Interviewer: The target is YdaS, a DNA-binding transcriptional regulator of the Cro superfamily, from Hyphomicrobiales.

Target sequence: MENRDASLVSAIDRIGSAAKLATLVGVSPQALSQWRRVPPLRVLDVERVTGVPRHELRPDLYPAPCVPAPTEEAAA

Starting antibody Fv: VH: QVQLVQSGAEVKKPGASVKVSCKASGYTSTRYAIHWVRQAPGQGLEWMGYIDFLTGETEYNQKFKDRVTMTRDTSTSTVYMELSSLRSEDTAVYYCARQELLGYSIDYWGQGTLVTVSS VL: DVVMTQSPLSLPVTLGQPASISCRSSQSYPPSVMLPRFHWFQQRPGQSPRRLIYKASTRASGVPDRFSGSGSGTDFTLKISRVEAEDVGVYYCSQNLDGLITFGGGTKVEIK

Here is the predicted structure of the unmutated complex.
Amino acid sequence: MENRDASLVSAIDRIGSAAKLATLVGVSPQALSQWRRVPPLRVLDVERVTGVPRHELRPDLYPAPCVPAPTEEAAA
Amino acid sequence: QVQLVQSGAEVKKPGASVKVSCKASGYTSTRYAIHWVRQAPGQGLEWMGYIDFLTGETEYNQKFKDRVTMTRDTSTSTVYMELSSLRSEDTAVYYCARQELLGYSIDYWGQGTLVTVSS
Amino acid sequence: DVVMTQSPLSLPVTLGQPASISCRSSQSYPPSVMLPRFHWFQQRPGQSPRRLIYKASTRASGVPDRFSGSGSGTDFTLKISRVEAEDVGVYYCSQNLDGLITFGGGTKVEIK
Repeated sequence: MENRDASLVSAIDRIGSAAKLATLVGVSPQALSQWRRVPPLRVLDVERVTGVPRHELRPDLYPAPCVPAPTEEAAA
Repeated sequence: QVQLVQSGAEVKKPGASVKVSCKASGYTSTRYAIHWVRQAPGQGLEWMGYIDFLTGETEYNQKFKDRVTMTRDTSTSTVYMELSSLRSEDTAVYYCARQELLGYSIDYWGQGTLVTVSS
Repeated sequence: DVVMTQSPLSLPVTLGQPASISCRSSQSYPPSVMLPRFHWFQQRPGQSPRRLIYKASTRASGVPDRFSGSGSGTDFTLKISRVEAEDVGVYYCSQNLDGLITFGGGTKVEIK
């Protein structure tokens, strides 16, 4: 298995398992097992279910916020 | 206005490849994916895959993953879909369609490109 | 794999009368997963598809309020309260689960 991005590992850890994350975002466990990092069209769903911010999941697609982020209450 | 303008109709022989272009204009955001969807004559819609415009990342329908390649040219705001090893059942209208990364669905479709594969 | 089954396949209607189109998913997902990923598209004769309803019940910009979407679980419905001549065409449901978009087989609406 190739290196998984740290943010994806963190997202999986917050949920407890890759299989559970797959169910929560509506993908098969097999599809998720191929992810090295969160695919572009999956970022918002992974953020919603895990609390990992979009700019940590894919900083190349979502720059860090310039205003108080929704994760402030979760991360404090 | 958002527009997706596709290349013209193509006639191909079995075993050949076709490359269809889709040029995007009228966008205020660069954060979008382009889906490709085909429709055989008298048939429904069949999703082929998407390409993320900014990164070039793709996810393909398993049915096509060995024959389809999607690429993009950021300097011309154009995406391409190439389908190889063409067969007669690949005769269809091929559409490109946009989904914003913050959106939930395809919101705009190109005009379609008829690809005819005839022996 | 998820299969989206539409019914009826053909729907002849009289102008001014209501029409109802059903779409059933072969797989059940929680509402928080399925509802944002369920959509309806309209394809008029000779035209490209266009977005009609997204997130199960939200009308797209420019879509008249005679169109409405509803449903949950595996069963979704598109209703046209009063069919007009411009509503002729094929209607497709869709979902984008499991990384892919799956379309229903289509429902052809025509004026009888």

Where is the site?

Designer: It spans helices and loops. The target's Pro40, Leu41, Leu44, Leu61 and Tyr62 offer nonpolar surface, accompanied by Asp45, Asp60 and several arginines. All structures and binding outcomes here are predicted, and none is measured. Antibody residues are marked VH or VL and numbered sequentially along each chain; unmarked residues are the target's.

Interviewer: How does the mutant VH Q99M/L102W compare with the start?

Designer: Predicted affinity is much lower. In the starting design, VH Gln99 rests against Leu41, and VH Leu102 against Leu44 and Tyr62. The mutant has no reliable pose. Tryptophan may be too bulky here, but the effects of the two changes cannot be separated.

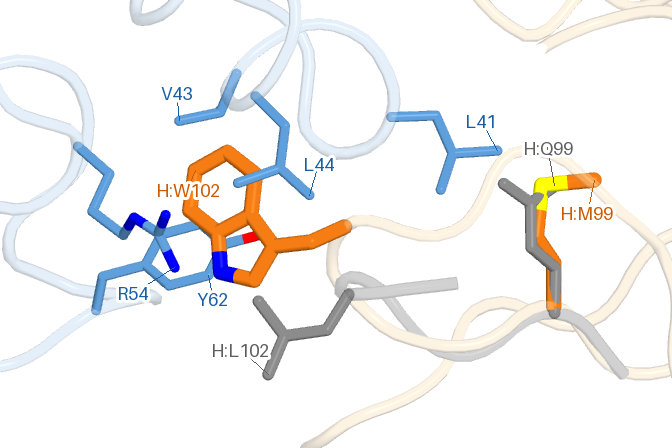
VH Q99M/L102W is overlaid on the earlier pose near Leu41, Leu44 and Tyr62, with old side chains gray, new ones orange and target residues blue. Throughout, dashed lines are the polar contacts of just the one model drawn; the discussion ignores those that don't recur across predictions.

Interviewer: What about VH D52T/L101F?

Designer: That pair lowers predicted affinity. VH Asp52 originally meets Pro40, while VH Leu101 lies against Leu61 and hydrogen-bonds through its backbone to Tyr62. The mutant cannot be placed with confidence, so either the lost charge or the larger ring could be responsible.

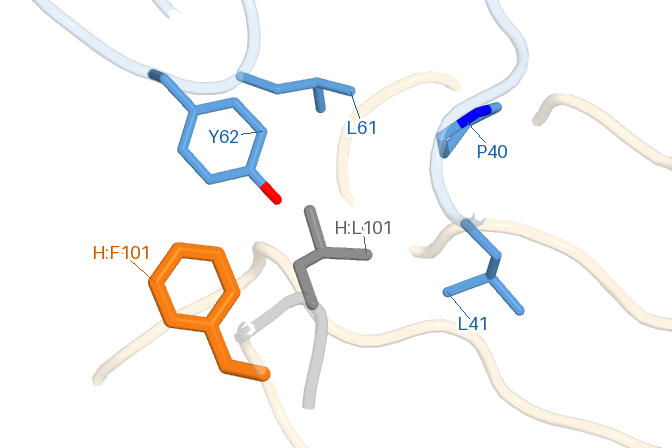
VH L101F is overlaid on the earlier pose beside Pro40, Leu41, Leu61 and Tyr62.

Interviewer: And VH T55F?

Designer: Predicted affinity is far lower. VH Thr55 only grazes Pro40, Arg58, Asp60 and Leu61, and with phenylalanine no dependable pose emerges. Perhaps a large ring cannot fit this partly charged edge: light contact need not mean spare room.

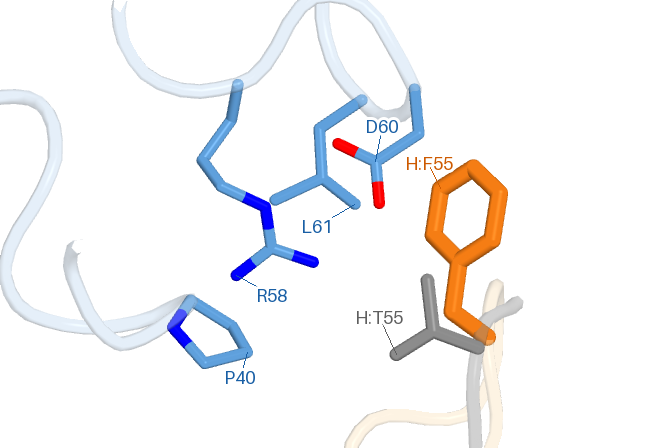
VH T55F is shown with Pro40, Arg58, Asp60 and Leu61.

Interviewer: What does VH R31I do?

Designer: It gives much lower predicted affinity. VH Arg31 hydrogen-bonds to the backbone of Leu61, which an isoleucine side chain cannot do. That loss is a plausible cause, although the mutant's placement is uncertain.

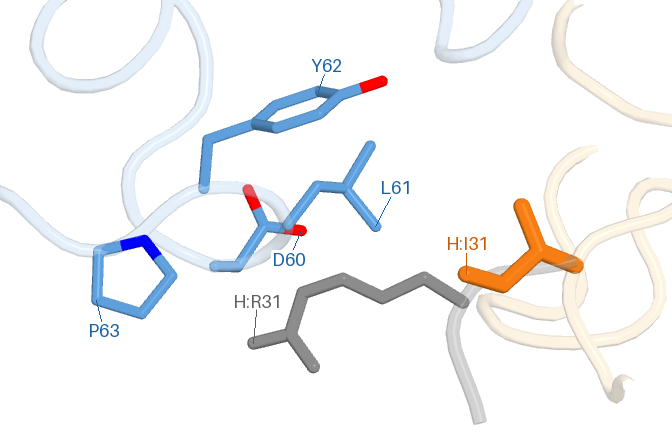
VH R31I appears beside Asp60, Leu61, Tyr62 and Pro63.

Interviewer: How does VH L101D fare?

Designer: Its predicted affinity is lower. The leucine that lies against Leu61 becomes a short, charged residue, and no trustworthy pose results. A carboxylate probably suits this nonpolar patch poorly, since burying it means stripping away its water.

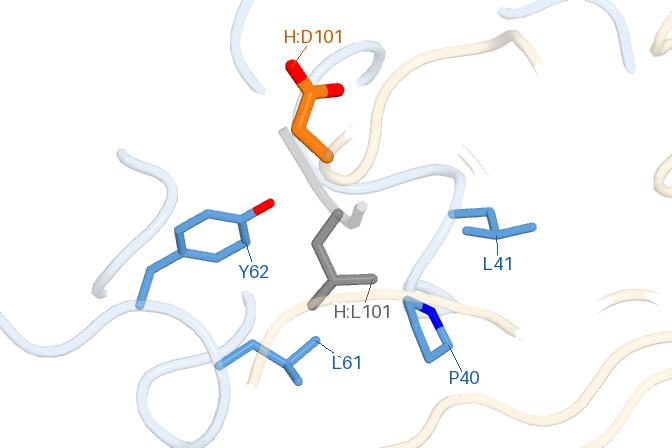
VH L101D is drawn with Pro40, Leu41, Leu61 and Tyr62.

Interviewer: What about VH L102P together with VL L100F?

Designer: Predicted affinity is lower, so the start remains the incumbent. VL Phe100 presses against Arg42, which the leucine only brushes, but VH Pro102 has little contact with Leu44 and Tyr62. The pose also shifts: VH Leu101 trades its Leu61 contact and Tyr62 hydrogen bond for contact with Leu41, which VH Gln99 loses. Proline may distort CDR-H3, though neither change is isolated.

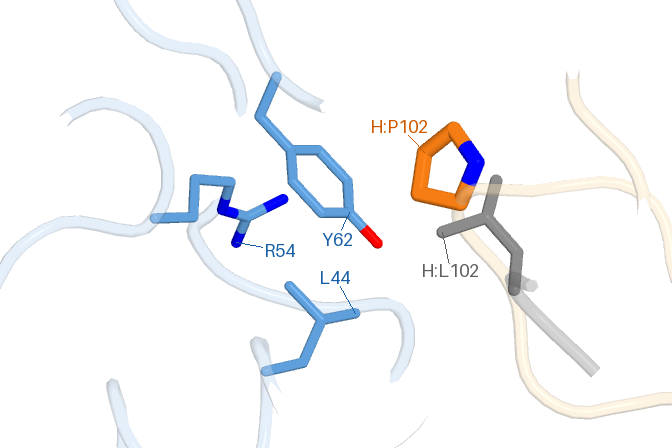
VH L102P is shown near Leu44, Arg54 and Tyr62.

Interviewer: And VL N96G?

Designer: Predicted affinity is higher, and this mutant becomes the incumbent. VL Asn96 skims Arg42, whereas glycine makes no lasting target contact. Elsewhere, VL Arg37 is no longer close to the like-charged Arg48. Removing a side chain may let the loops settle with less repulsion.

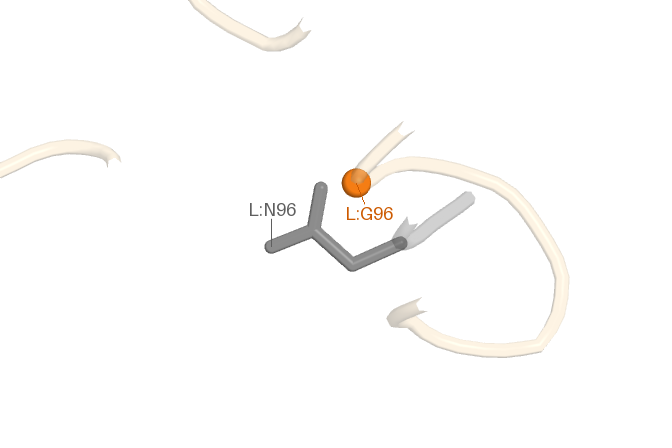
VL N96G is shown, with no target residue near enough to draw.

Interviewer: On that background, what does VH L102D do?

Designer: It yields higher predicted affinity and is carried forward. The incumbent's leucine leans on Tyr62; aspartate only lightly touches Leu44, Arg54 and Tyr62, while neighboring VH Leu101 gains contact with Pro40. An acid may suit the positive charge of Arg54, though this model shows no salt bridge between them.

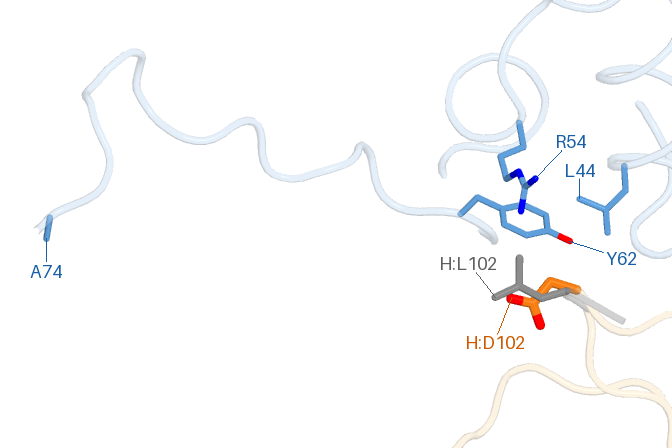
VH L102D appears with Leu44, Arg54 and Tyr62.

Interviewer: How about VH F53P with VL Y29F?

Designer: Predicted affinity drops far below the incumbent's. Beforehand, VH Phe53 has no stable target contact and VL Tyr29 just reaches Gly26; afterward, the pose is unreliable. Those contacts explain little. Proline might disturb the shape of CDR-H2, but this pair cannot establish that.

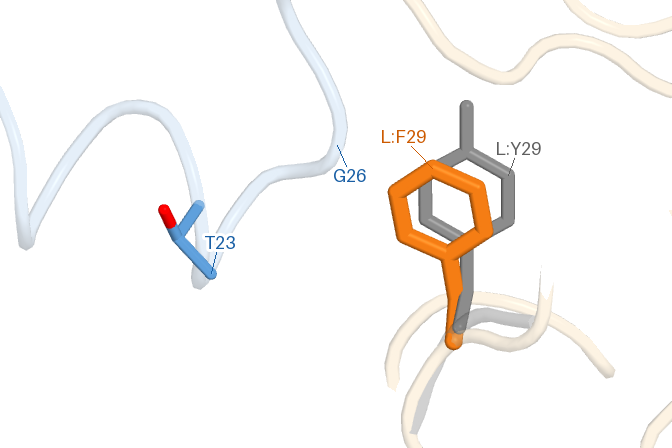
VL Y29F is overlaid on the earlier pose near Thr23 and Gly26.

Interviewer: What happens with VL R37S?

Designer: Much lower predicted affinity. VL Arg37 forms a salt bridge with Asp45, while the short, neutral serine makes no consistent contact. VL Leu100 also loses its packing against Arg42. The charge pair appears to help anchor this side of the interface.

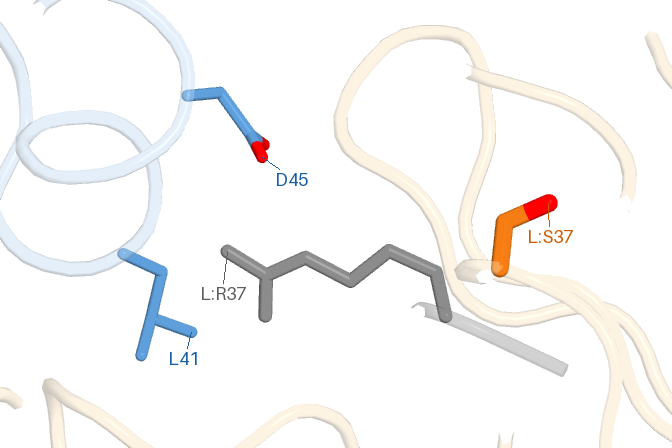
VL R37S is drawn beside Leu41 and Asp45.

Interviewer: And VL D98E?

Designer: Predicted affinity is about the same, and the incumbent stays. Both residues hydrogen-bond to Gly26 backbone to backbone, which may explain why side-chain length matters little. VL Val33 gains contact with Leu24 and VL Leu97 with Gly26, without evident benefit.

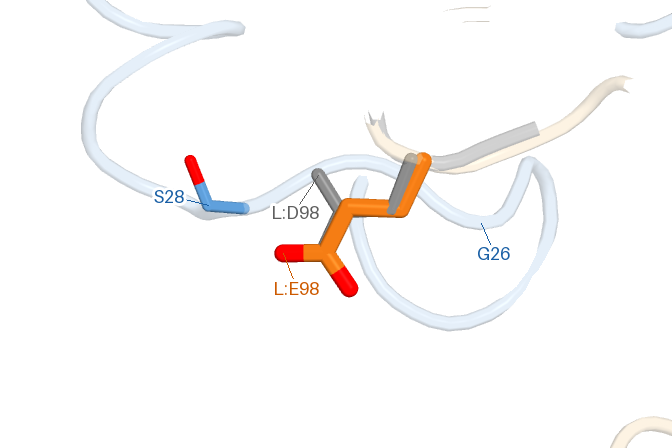
VL D98E is shown with Gly26 and Ser28.

Interviewer: What about VL L100N?

Designer: This mutant has lower predicted affinity. VL Leu100 lies against Arg42, but asparagine scarcely reaches it, and the salt bridge from VH Glu59 to Arg42 disappears. Arginine has a nonpolar stem, so leucine may hold it in position for that bridge.

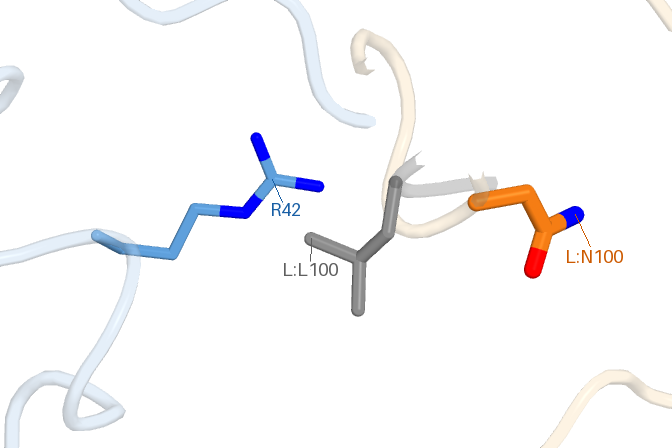
VL L100N appears next to Arg42.

Interviewer: How does VH L101I compare?

Designer: Predicted affinity is essentially unchanged, so leucine stays. Isoleucine keeps the Leu61 and Tyr62 contacts and the backbone hydrogen bond, while exchanging Pro40 for Leu41. VH Tyr104 also gains a hydrogen bond to Arg48. Either aliphatic shape seems to suit this patch.

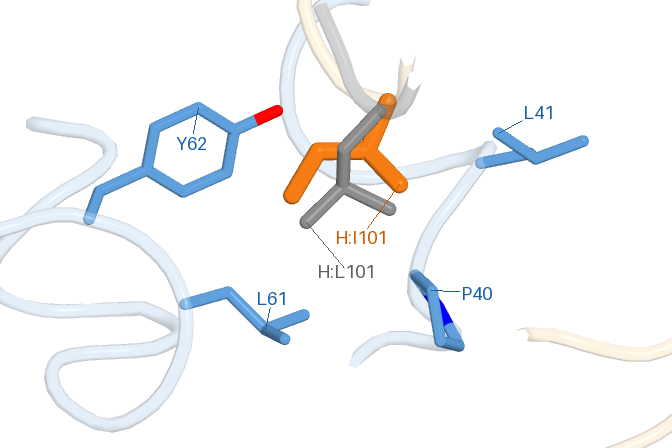
VH L101I is shown among Pro40, Leu41, Leu61 and Tyr62.

Interviewer: And VH Q99N with VL Y29F?

Designer: Together they give higher predicted affinity, and both join the incumbent. The shorter VH Asn99 retains contact with Leu41, and VL Phe29, lacking tyrosine's hydroxyl, sits more fully against Gly26. VH Asp102 now forms a salt bridge with Arg54, VH Tyr104 hydrogen-bonds to Arg48, and VH Leu54 meets Leu61, although VH Leu101 loses Pro40. The gain may come from this wider adjustment, and neither change can take sole credit.

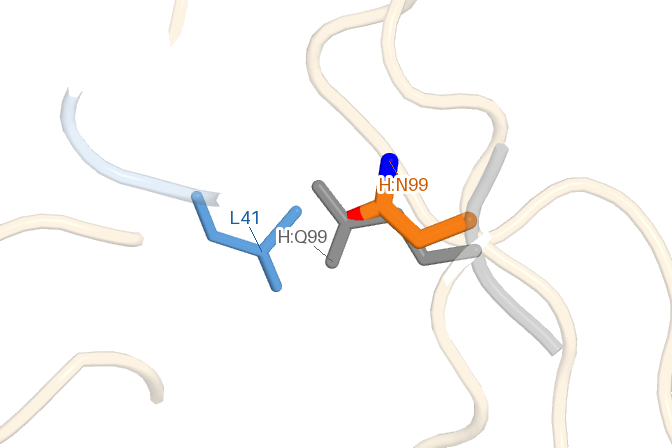
VH Q99N is drawn beside Leu41.

Interviewer: What does VL S32E do?

Designer: It lowers predicted affinity and is not kept. Glutamate preserves serine's backbone hydrogen bond to Arg48, but VH Tyr104 loses its bond to that arginine, and VL Leu97 loses its backbone bond to Arg42. A longer, charged side chain may unsettle the surrounding network.

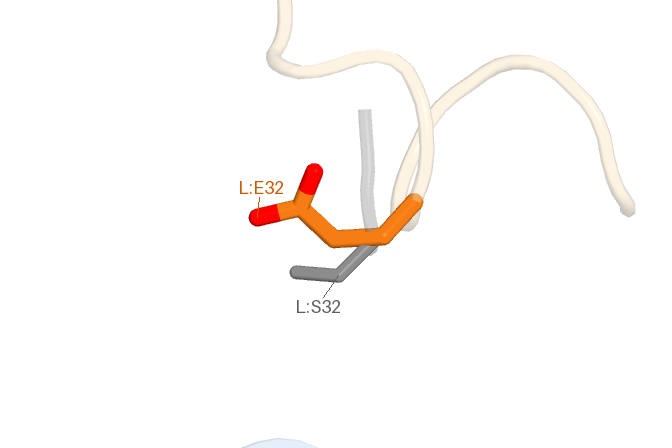
VL S32E is shown, with no target residue within drawing range.

Interviewer: Which design is best overall?

Designer: The one carrying VH Q99N/L102D and VL Y29F/N96G. Its predicted affinity is far higher than the start's, and its interface is modelled with confidence.

Final sequence: VH: QVQLVQSGAEVKKPGASVKVSCKASGYTSTRYAIHWVRQAPGQGLEWMGYIDFLTGETEYNQKFKDRVTMTRDTSTSTVYMELSSLRSEDTAVYYCARNELDGYSIDYWGQGTLVTVSS VL: DVVMTQSPLSLPVTLGQPASISCRSSQSFPPSVMLPRFHWFQQRPGQSPRRLIYKASTRASGVPDRFSGSGSGTDFTLKISRVEAEDVGVYYCSQGLDGLITFGGGTKVEIK

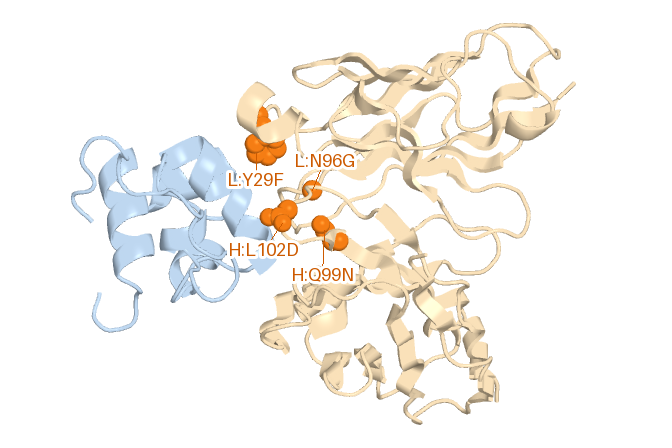
The final complex shows the target in pale blue and the binder in pale orange, with side chains that differ from the start as orange spheres.

Interviewer: What does this target want from a binder?

Designer: The predictions favor close coverage of its nonpolar patch, supported by well-placed charges. Leucine or isoleucine at VH 101 covers Leu61 and Tyr62, while VH Ala33, VH Tyr50 and VH Asn99 surround Leu41. Arginine is favored at VH 31 for the Leu61 backbone and at VL 37 for Asp45, aspartate at VH 102 for Arg54, and leucine at VL 100 against Arg42. VH Glu57 pairs with Arg37 and Arg58, and VH Glu59 with Arg42, though no mutant changes either glutamate. Small residues are preferred at VL 96 and VL 32.

The predictions disfavor a bulky ring at VH 55, an acid at VH 101 or VL 32, asparagine at VL 100, and the loss of either anchoring arginine. Prolines in the VH loops are suspect, but appear only in paired changes. Placement matters as much as chemistry: the same leucine-to-aspartate change lowers predicted affinity at VH 101 and raises it at VH 102.